The target is a 2'-5' RNA ligase family protein.

Target sequence: MRTVELLLDAAAELAVREAWRRLADAGLPSLARHRSPANSPHVTLATCAELTAPIRWELAEVAAALPLPVRCAGVVHFERPASVLAWALDRDRALAGLQRRVWQAVASDSPPGSLNPLHEPDRWVPHITLGRTRRAGVFAGRRVVELLPAPPPSVRLTTLRSYDTGTGSVEVLGPWP

Starting minibinder sequence: MLTPEERADGREAMKNPRVRAYAKELRWALAPGASTIIFMNIDGKLLRKRVLADMTDADLEPD

Backbone model:
């Protein structure tokens, strides 16, 4: 399976990695515990089985809109079926439009039922995951939020990439000079 | 079902237009039976709102 993702500017990446570190140091689930060398703070836009050459060409054109500044909306804790602690982003017109183009490109060349329904543009909630667990209640307390650094007021989304969850390989899709 | 603390925190949070707008977006994205908790630090105050998939627009407005 491949994910299509946006990476962050260097300052935002450092802020996210500090949040990851604080969770890990407190014994909480943290993305700092991923061992992949491609483990980078990101925003997931869509998933698919594979990227074809036509999809890659469309995504390279979408990437020409980067970098994209977005505001942080705060900390969210999604419950059920999994607990996900994240920094949420405002889904403004530019970000929503970019995600819609990515999803449409991926959907146009994918089998029915191979797409994540939570990535449909009307349901998509942009976020940067800090920690994830199947255990209930782990992120429920106010103390967890107080442990985190303040999210930056805004971040710049800089790079479009795909990540293969099976092989751990990454492919940069743009922007290119 | 919200606890009394969650209801009180939510009433305070719903006074903030950014929290209201974001809560309405999250409610729309939630699967049936799912919930999410929003935390926002605004002017030195930590605002908290639990959002349920079945909340109405009235549930997401100030009193």
């Amino acid at each position: 399976m491949r994910t299509v993702e946006l990476l962050l500017d260097a300052a935002a990446e450092l802020a996210v990695r500090e949040a990851w570190r604080r969770l890990a140091d407190a014994g909480l689930p943290s993305l700092a515990r991923h061992r992949s060398p491609a483990n980078s703070p990101h925003v997931t836009l869509a998933t698919c089985a594979e990227l074809t050459a036509p999809i890659r060409w469309e995504l390279a054109e979408v990437a020409a809109a980067l970098p994209l500044p977005v505001r942080c909306a705060g900390v969210v804790h999604f419950e059920r079926p999994a607990s996900v602690l994240a920094w949420a982003l405002d889904r403004d017109r530019a970000l929503a439009g970019l995600q819609r183009r990515v999803w449409q490109a991926v959907a146009s060349d994918s089998p029915p039922g191979s797409l994540n329904p939570l990535h449909e543009p009307d349901r998509w909630v942009p976020h940067i995951t800090l920690g994830r667990t199947r255990r209930a209640g782990v992120f429920a307390g106010r103390r967890v939020v107080e442990l985190l650094p303040a999210p930056p007021p805004s971040v710049r989304l800089t790079t479009l990439r795909s990540y293969d969850t099976g092989t751990g390989s990454v492919e940069v899709l743009g922007p290119w000079p | 079902m919200l606890t009394p603390e969650e209801r009180a925190d939510g009433r305070e949070a719903m006074k903030n237009p950014r929290v209201r707008a974001y809560a309405k977006e999250l409610r729309w994205a939630l699967a049936p039976g799912a919930s999410t908790i929003i935390f926002m630090n605004i002017d030195g105050k930590l605002l908290r709102k639990r959002v349920l998939a079945d909340m109405t627009d009235a549930d997401l407005e100030p009193d």

All structures and binding outcomes here are computed predictions, not measurements.

## Design 1

Problem: Binder T36, on the first strand, lies against target F78 and hydrogen-bonds to the backbone of target H77. How does T36V fare?

Solution: It ranks far better and becomes the parent, the design on which further substitutions are made. V36 gives up the hydrogen bond but touches both target V76 and F78, a hydrophobic patch that probably suits a methyl better than a hydroxyl. Elsewhere, binder D9 gains a salt bridge to target R142.

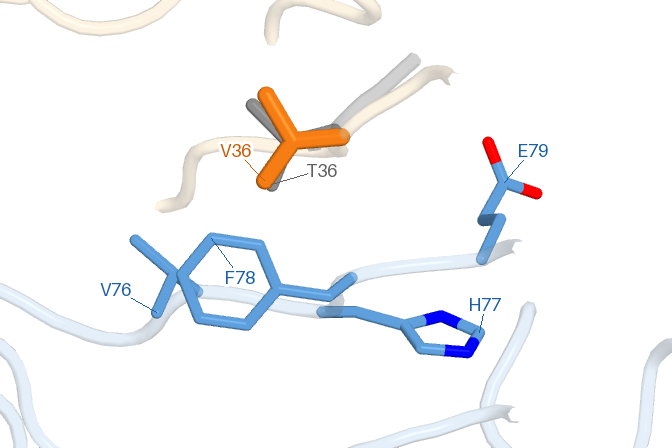
T36V beside target V76, H77 and F78, with the old side chain gray, the new one orange and target residues blue. Here and below, any dashes link polar atoms that lie close in one sampled model; only those that persist from model to model count as bonds in the text.

## Design 2

Problem: Binder A29, on the second helix, touches target R123, while loop residue A31 has no consistent partner. What does A29R+A31P do?

Solution: The pair ranks better and is carried forward. R29 lies along target R91, R123 and V125 and hydrogen-bonds to the D122 backbone, while P31 meets target L118. The added contact seems to outweigh repulsion from R91, though neither substitution can be credited alone.

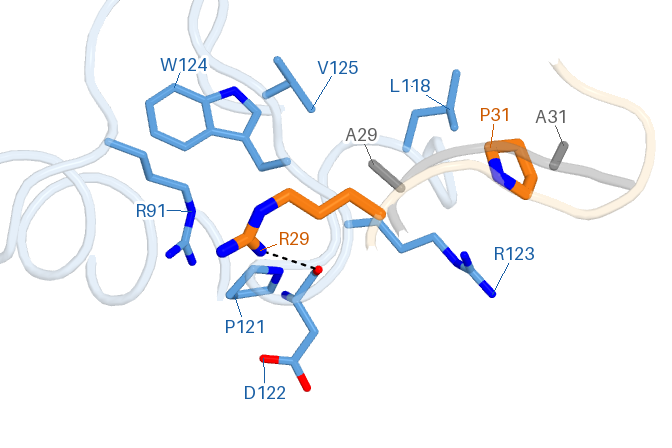
A29R+A31P with target R91, L118, D122, R123 and V125.

## Design 3

Problem: On the binder's first helix, D9 pairs with target R142. On its first strand, I37 touches target H77, E79 and A140. Where does D9E+I37V rank?

Solution: About level with the parent, which stays. E9 keeps the salt bridge, and V37 packs only against target E79 but retains the backbone hydrogen bond to H77. The lost packing may matter little.

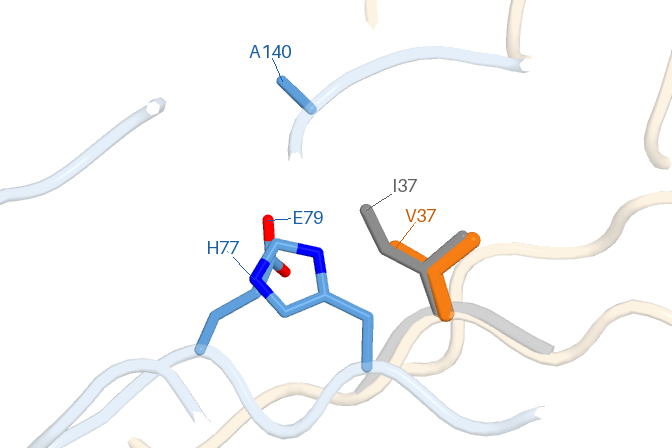
I37V near target H77, E79 and A140.

## Design 4

Problem: Binder R18, on the second helix, grazes target C72 and A73, and first-strand M40 grazes A73. What follows from R18D+M40L?

Solution: The design ranks worse and is dropped. D18 has no lasting contact, L40 only brushes target A73 and G74, and binder R29 loses its backbone hydrogen bond to target R123. These small shifts do not clearly explain the result.

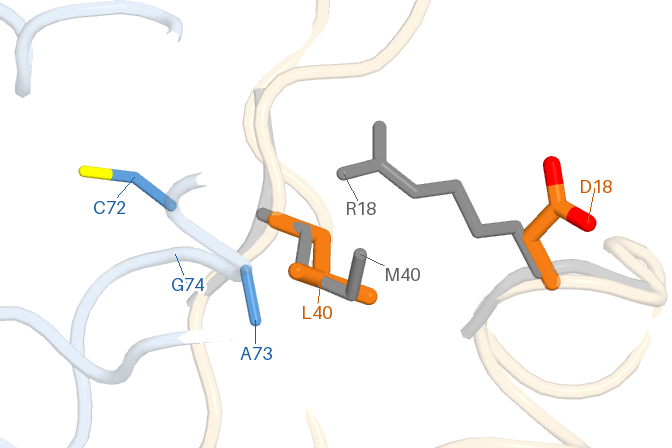
R18D+M40L with target C72, A73 and G74.

## Design 5

Problem: Y22, on the binder's second helix, rests on target A73 and A88. How does Y22E compare?

Solution: It ranks worse, so tyrosine stays. E22 scarcely reaches either alanine, and binder R29 loses its hydrogen bonds to target D122 and R123. A carboxylate is probably a poor replacement for an aromatic ring on this nonpolar surface.

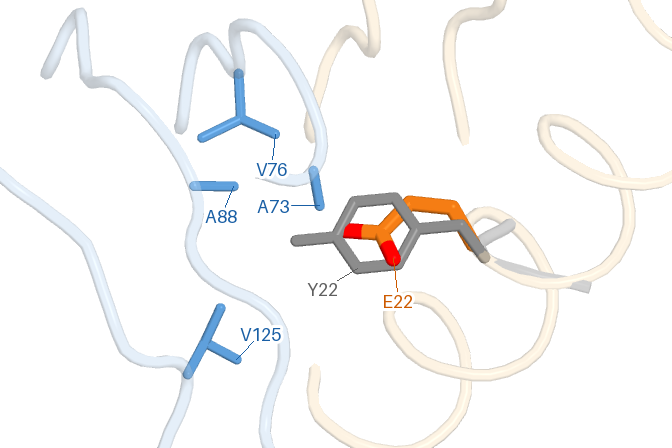
Y22E with target A73, V76, A88 and V125.

## Design 6

Problem: On the binder's first strand, S35 hydrogen-bonds to target E79 through both backbone and side chain, and F39 sits against target V75, R142 and V145. What is the effect of S35R+F39Y?

Solution: The rank is essentially unchanged, and the parent stays. Y39 keeps the contacts of phenylalanine. R35 trades the side-chain hydrogen bond for a salt bridge to E79, a benefit perhaps offset by the nearby positive charge of target R80.

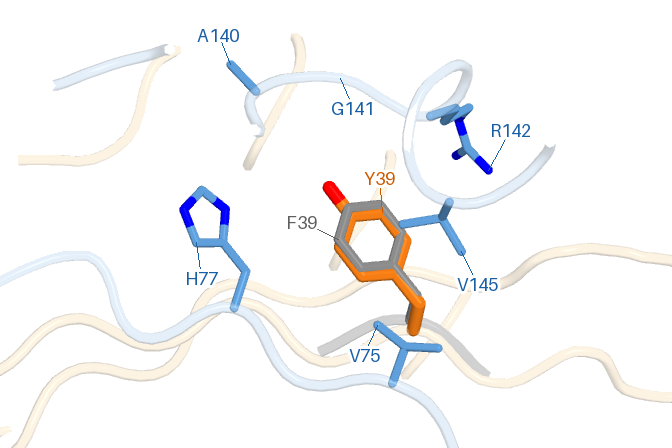
F39Y among target V75, G141, R142 and V145.

## Design 7

Problem: Binder F39 also bonds to the backbone of target V75, whereas I42, further along the strand, has no regular target contact. How does F39Y+I42A do?

Solution: It ranks far worse and is discarded. No reliable bound arrangement is predicted, so new contacts cannot be read. Since F39Y is tolerated alongside S35R, suspicion falls on I42A, which might weaken the binder's own core, but it is not tested alone.

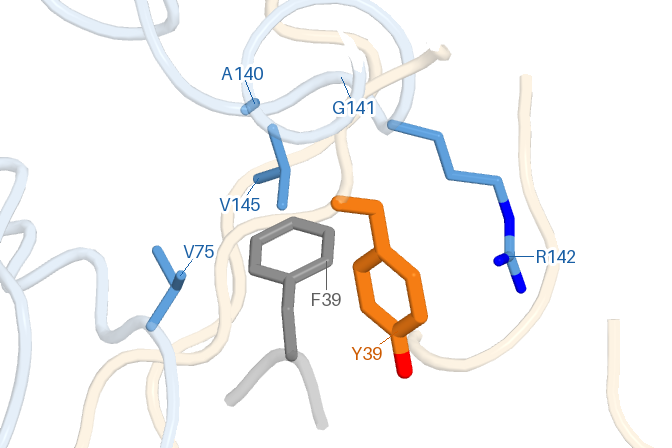
F39Y overlaid on the parent's pose, near target V75, R142 and V145.

## Design 8

Problem: W28, on the binder's second helix, leans on target D122. What happens with W28Y?

Solution: The design ranks about the same and is not adopted. Y28 merely skims target R123, suggesting that the larger ring's contact with D122 contributes little.

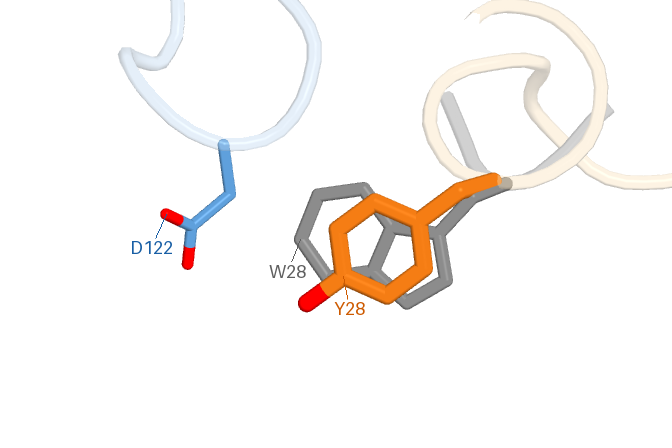
W28Y beside target D122.

## Design 9

Problem: The hydroxyl of binder S35 hydrogen-bonds to target E79. Where does S35M rank?

Solution: Far worse than the parent, so serine remains. M35 keeps the backbone pairing and lies against E79, but cannot replace the hydroxyl's bond, a likely cause of the drop. Binder I37 and F39 also lose packing with target E79 and V75, respectively.

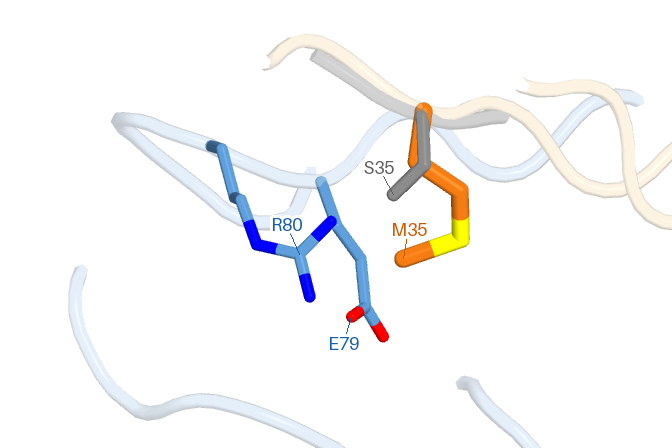
S35M with target E79 and R80.

## Design 10

Problem: Binder S35 is small and neutral, and its partner, target E79, is acidic. What does S35K do?

Solution: This design ranks far worse and is set aside. Despite its complementary charge, K35 touches E79 without forming a salt bridge. Unlike the arginine in design 6, it appears to offer nothing in place of the lost side-chain bond.

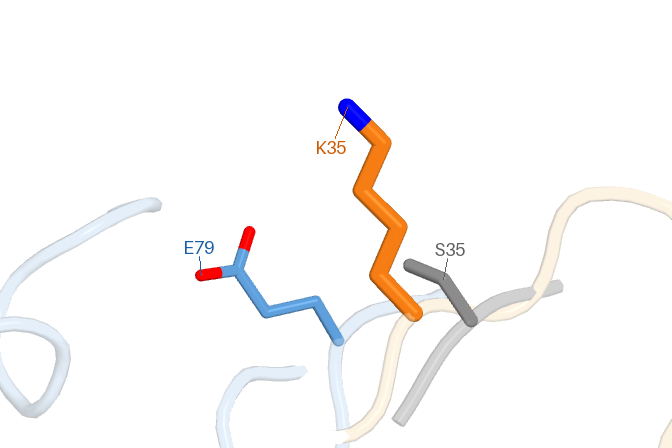
S35K beside target E79.

## Design 11

Problem: Binder R29 contacts target R91, D122, R123 and V125, and binder I37 contacts target H77, E79 and A140. How does R29E+I37Y fare?

Solution: The pair ranks far worse and is not kept. Its placement on the target is too uncertain to assign contacts. Glutamate may lose arginine's reach, or tyrosine may crowd the paired strands, but the two effects cannot be separated.

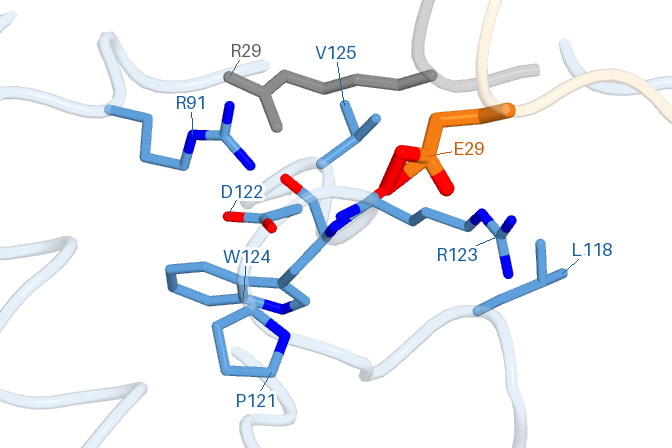
R29E with target R91, D122, R123 and V125.

## Design 12

Problem: Besides its side-chain packing, binder I37 pairs with the backbone of target H77. What is the effect of I37S?

Solution: It ranks better and becomes the new parent. S37 keeps the backbone bond while shedding the packing against target H77, E79 and A140. The contacts do not explain the gain, although a small polar residue may be more comfortable beside histidine and glutamate.

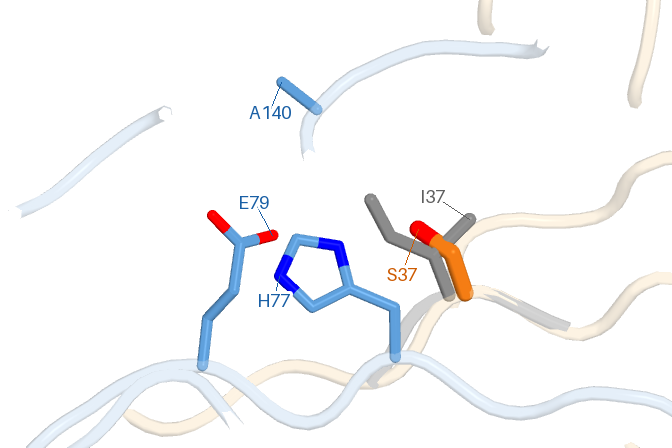
I37S near target H77, E79 and A140.

## Design 13

Problem: In this parent, binder S35 still makes both hydrogen bonds to target E79. How does S35Y compare?

Solution: Tyrosine ranks worse and is dropped. Y35 keeps the backbone bond and rests against E79, but the side-chain bond disappears, as does the salt bridge from binder R50 to E79. The bulky ring probably disrupts this polar cluster.

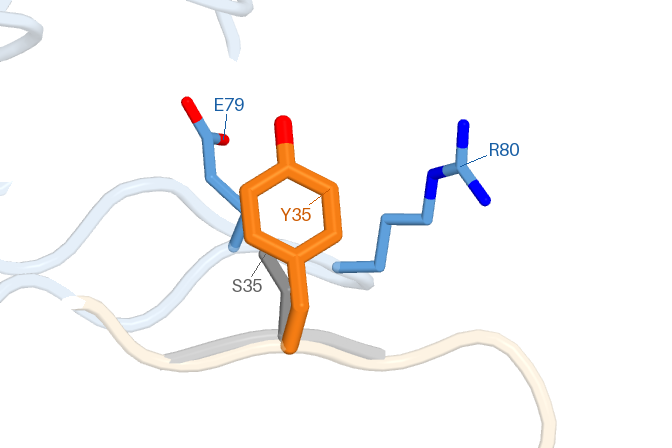
S35Y with target E79 and R80.

## Design 14

Problem: Binder Y22 covers target A73 and A88, and R50, on the binder's second strand, pairs with target E79. What follows from Y22A+R50Q?

Solution: The result ranks far worse, leaving the parent in place. Neither new residue holds a target contact, and binder S35 loses its side-chain bond to E79. Both the nonpolar and the polar losses plausibly contribute, in unknown shares.

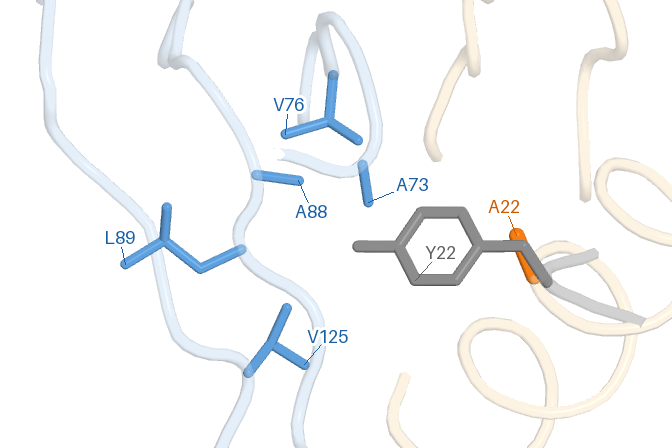
Y22A with target A73, V76, A88 and L89.

## Design 15

Problem: Binder S35 bonds to target E79, while second-strand L46 touches target V145 and makes a backbone hydrogen bond to target R142. Where does S35K+L46W rank?

Solution: Worse than the parent, which is retained. K35 again forms no salt bridge and now sits near the positive target R80. W46 touches target V75 and V145 but loses the bond to R142. Given design 10, lysine could account for the decline, so the effect of tryptophan is unclear.

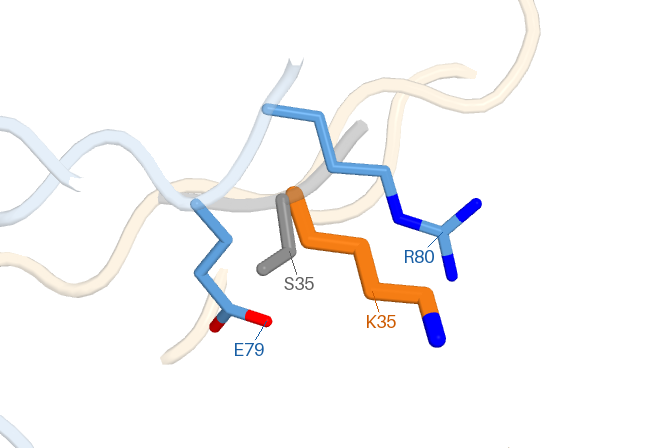
S35K near target E79 and R80.

## Design 16

Problem: I38, on the binder's first strand, makes only glancing contact with target V75. What does I38L do?

Solution: The rank hardly moves, and isoleucine stays. L38 lightly brushes target V75 and V76, while binder Y22 gains contacts with target L89 and binder R29 loses its bond to target D122. Similar hydrophobic residues seem interchangeable at this marginal contact.

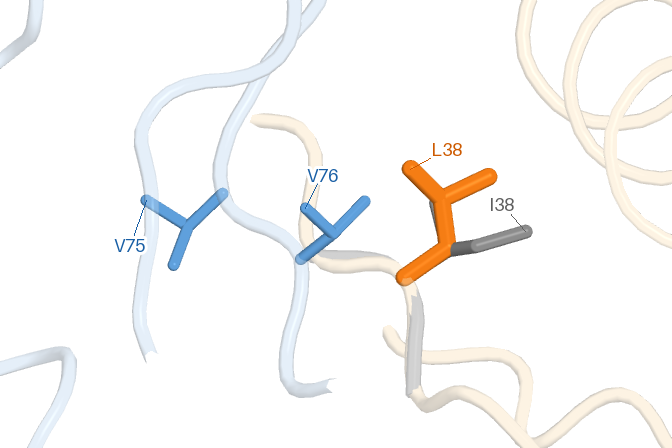
I38L beside target V75 and V76.

## Design 17

Problem: Binder loop residue L30 just reaches target R123, and binder R50 forms a salt bridge with target E79. How does L30H+R50K fare?

Solution: It ranks far worse and is discarded, with no dependable model of the complex. Histidine may unsettle the loop, or lysine may fail to reproduce arginine's pairing with E79, but neither idea is tested separately.

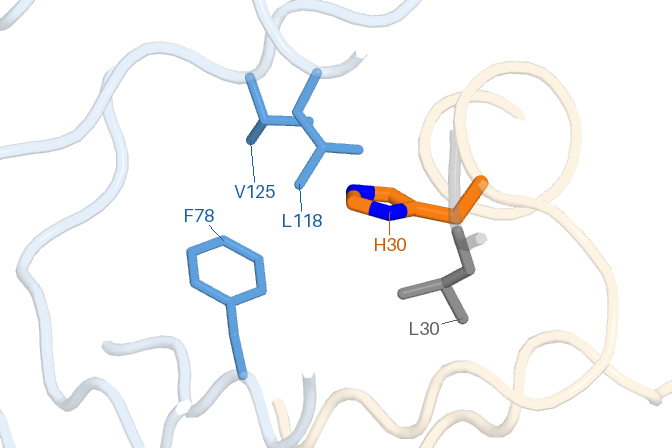
L30H with target F78, L118 and V125.

## What the predictions favor

Design 12 is the best overall. It carries A29R+A31P+T36V+I37S, ranks far better than the start and has a confidently predicted interface.

Final sequence: MLTPEERADGREAMKNPRVRAYAKELRWRLPPGASVSIFMNIDGKLLRKRVLADMTDADLEPD

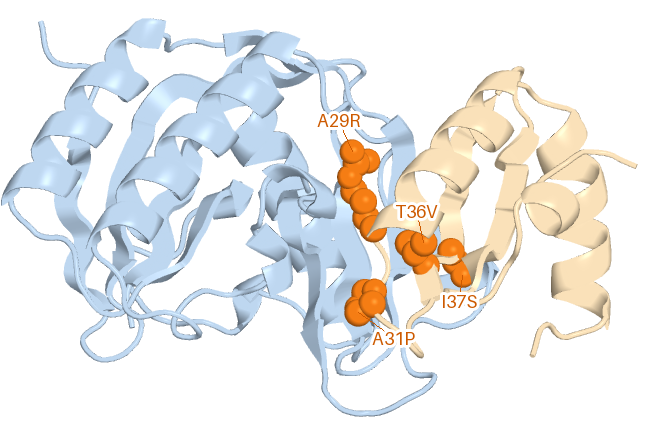
The final complex, with the target pale blue, the binder pale orange and the side chains of A29R+A31P+T36V+I37S as orange spheres.

The predictions favor a binder strand whose backbone at positions 35, 37 and 39 pairs with target E79, H77 and V75. Along it, position 36 is best hydrophobic, with valine against target V76 and F78, and position 37 does best as a small serine. An aromatic ring at 39 covers target V75, R142 and V145. Position 35 favors a side chain that bonds to target E79, as serine does alongside binder R50. Arginine is tolerated there in combination with F39Y.

Beyond the strand, the models favor aromatic Y22 over target A73 and A88, and the pair of long, basic R29 and compact P31 against target L118, D122, R123 and V125.

For predicted binding, avoid methionine, lysine or tyrosine at binder position 35 and glutamate at 22. The combinations R18D+M40L, F39Y+I42A, R29E+I37Y, Y22A+R50Q and L30H+R50K are also disfavored, and several of them suggest caution even with residues that hardly touch the target.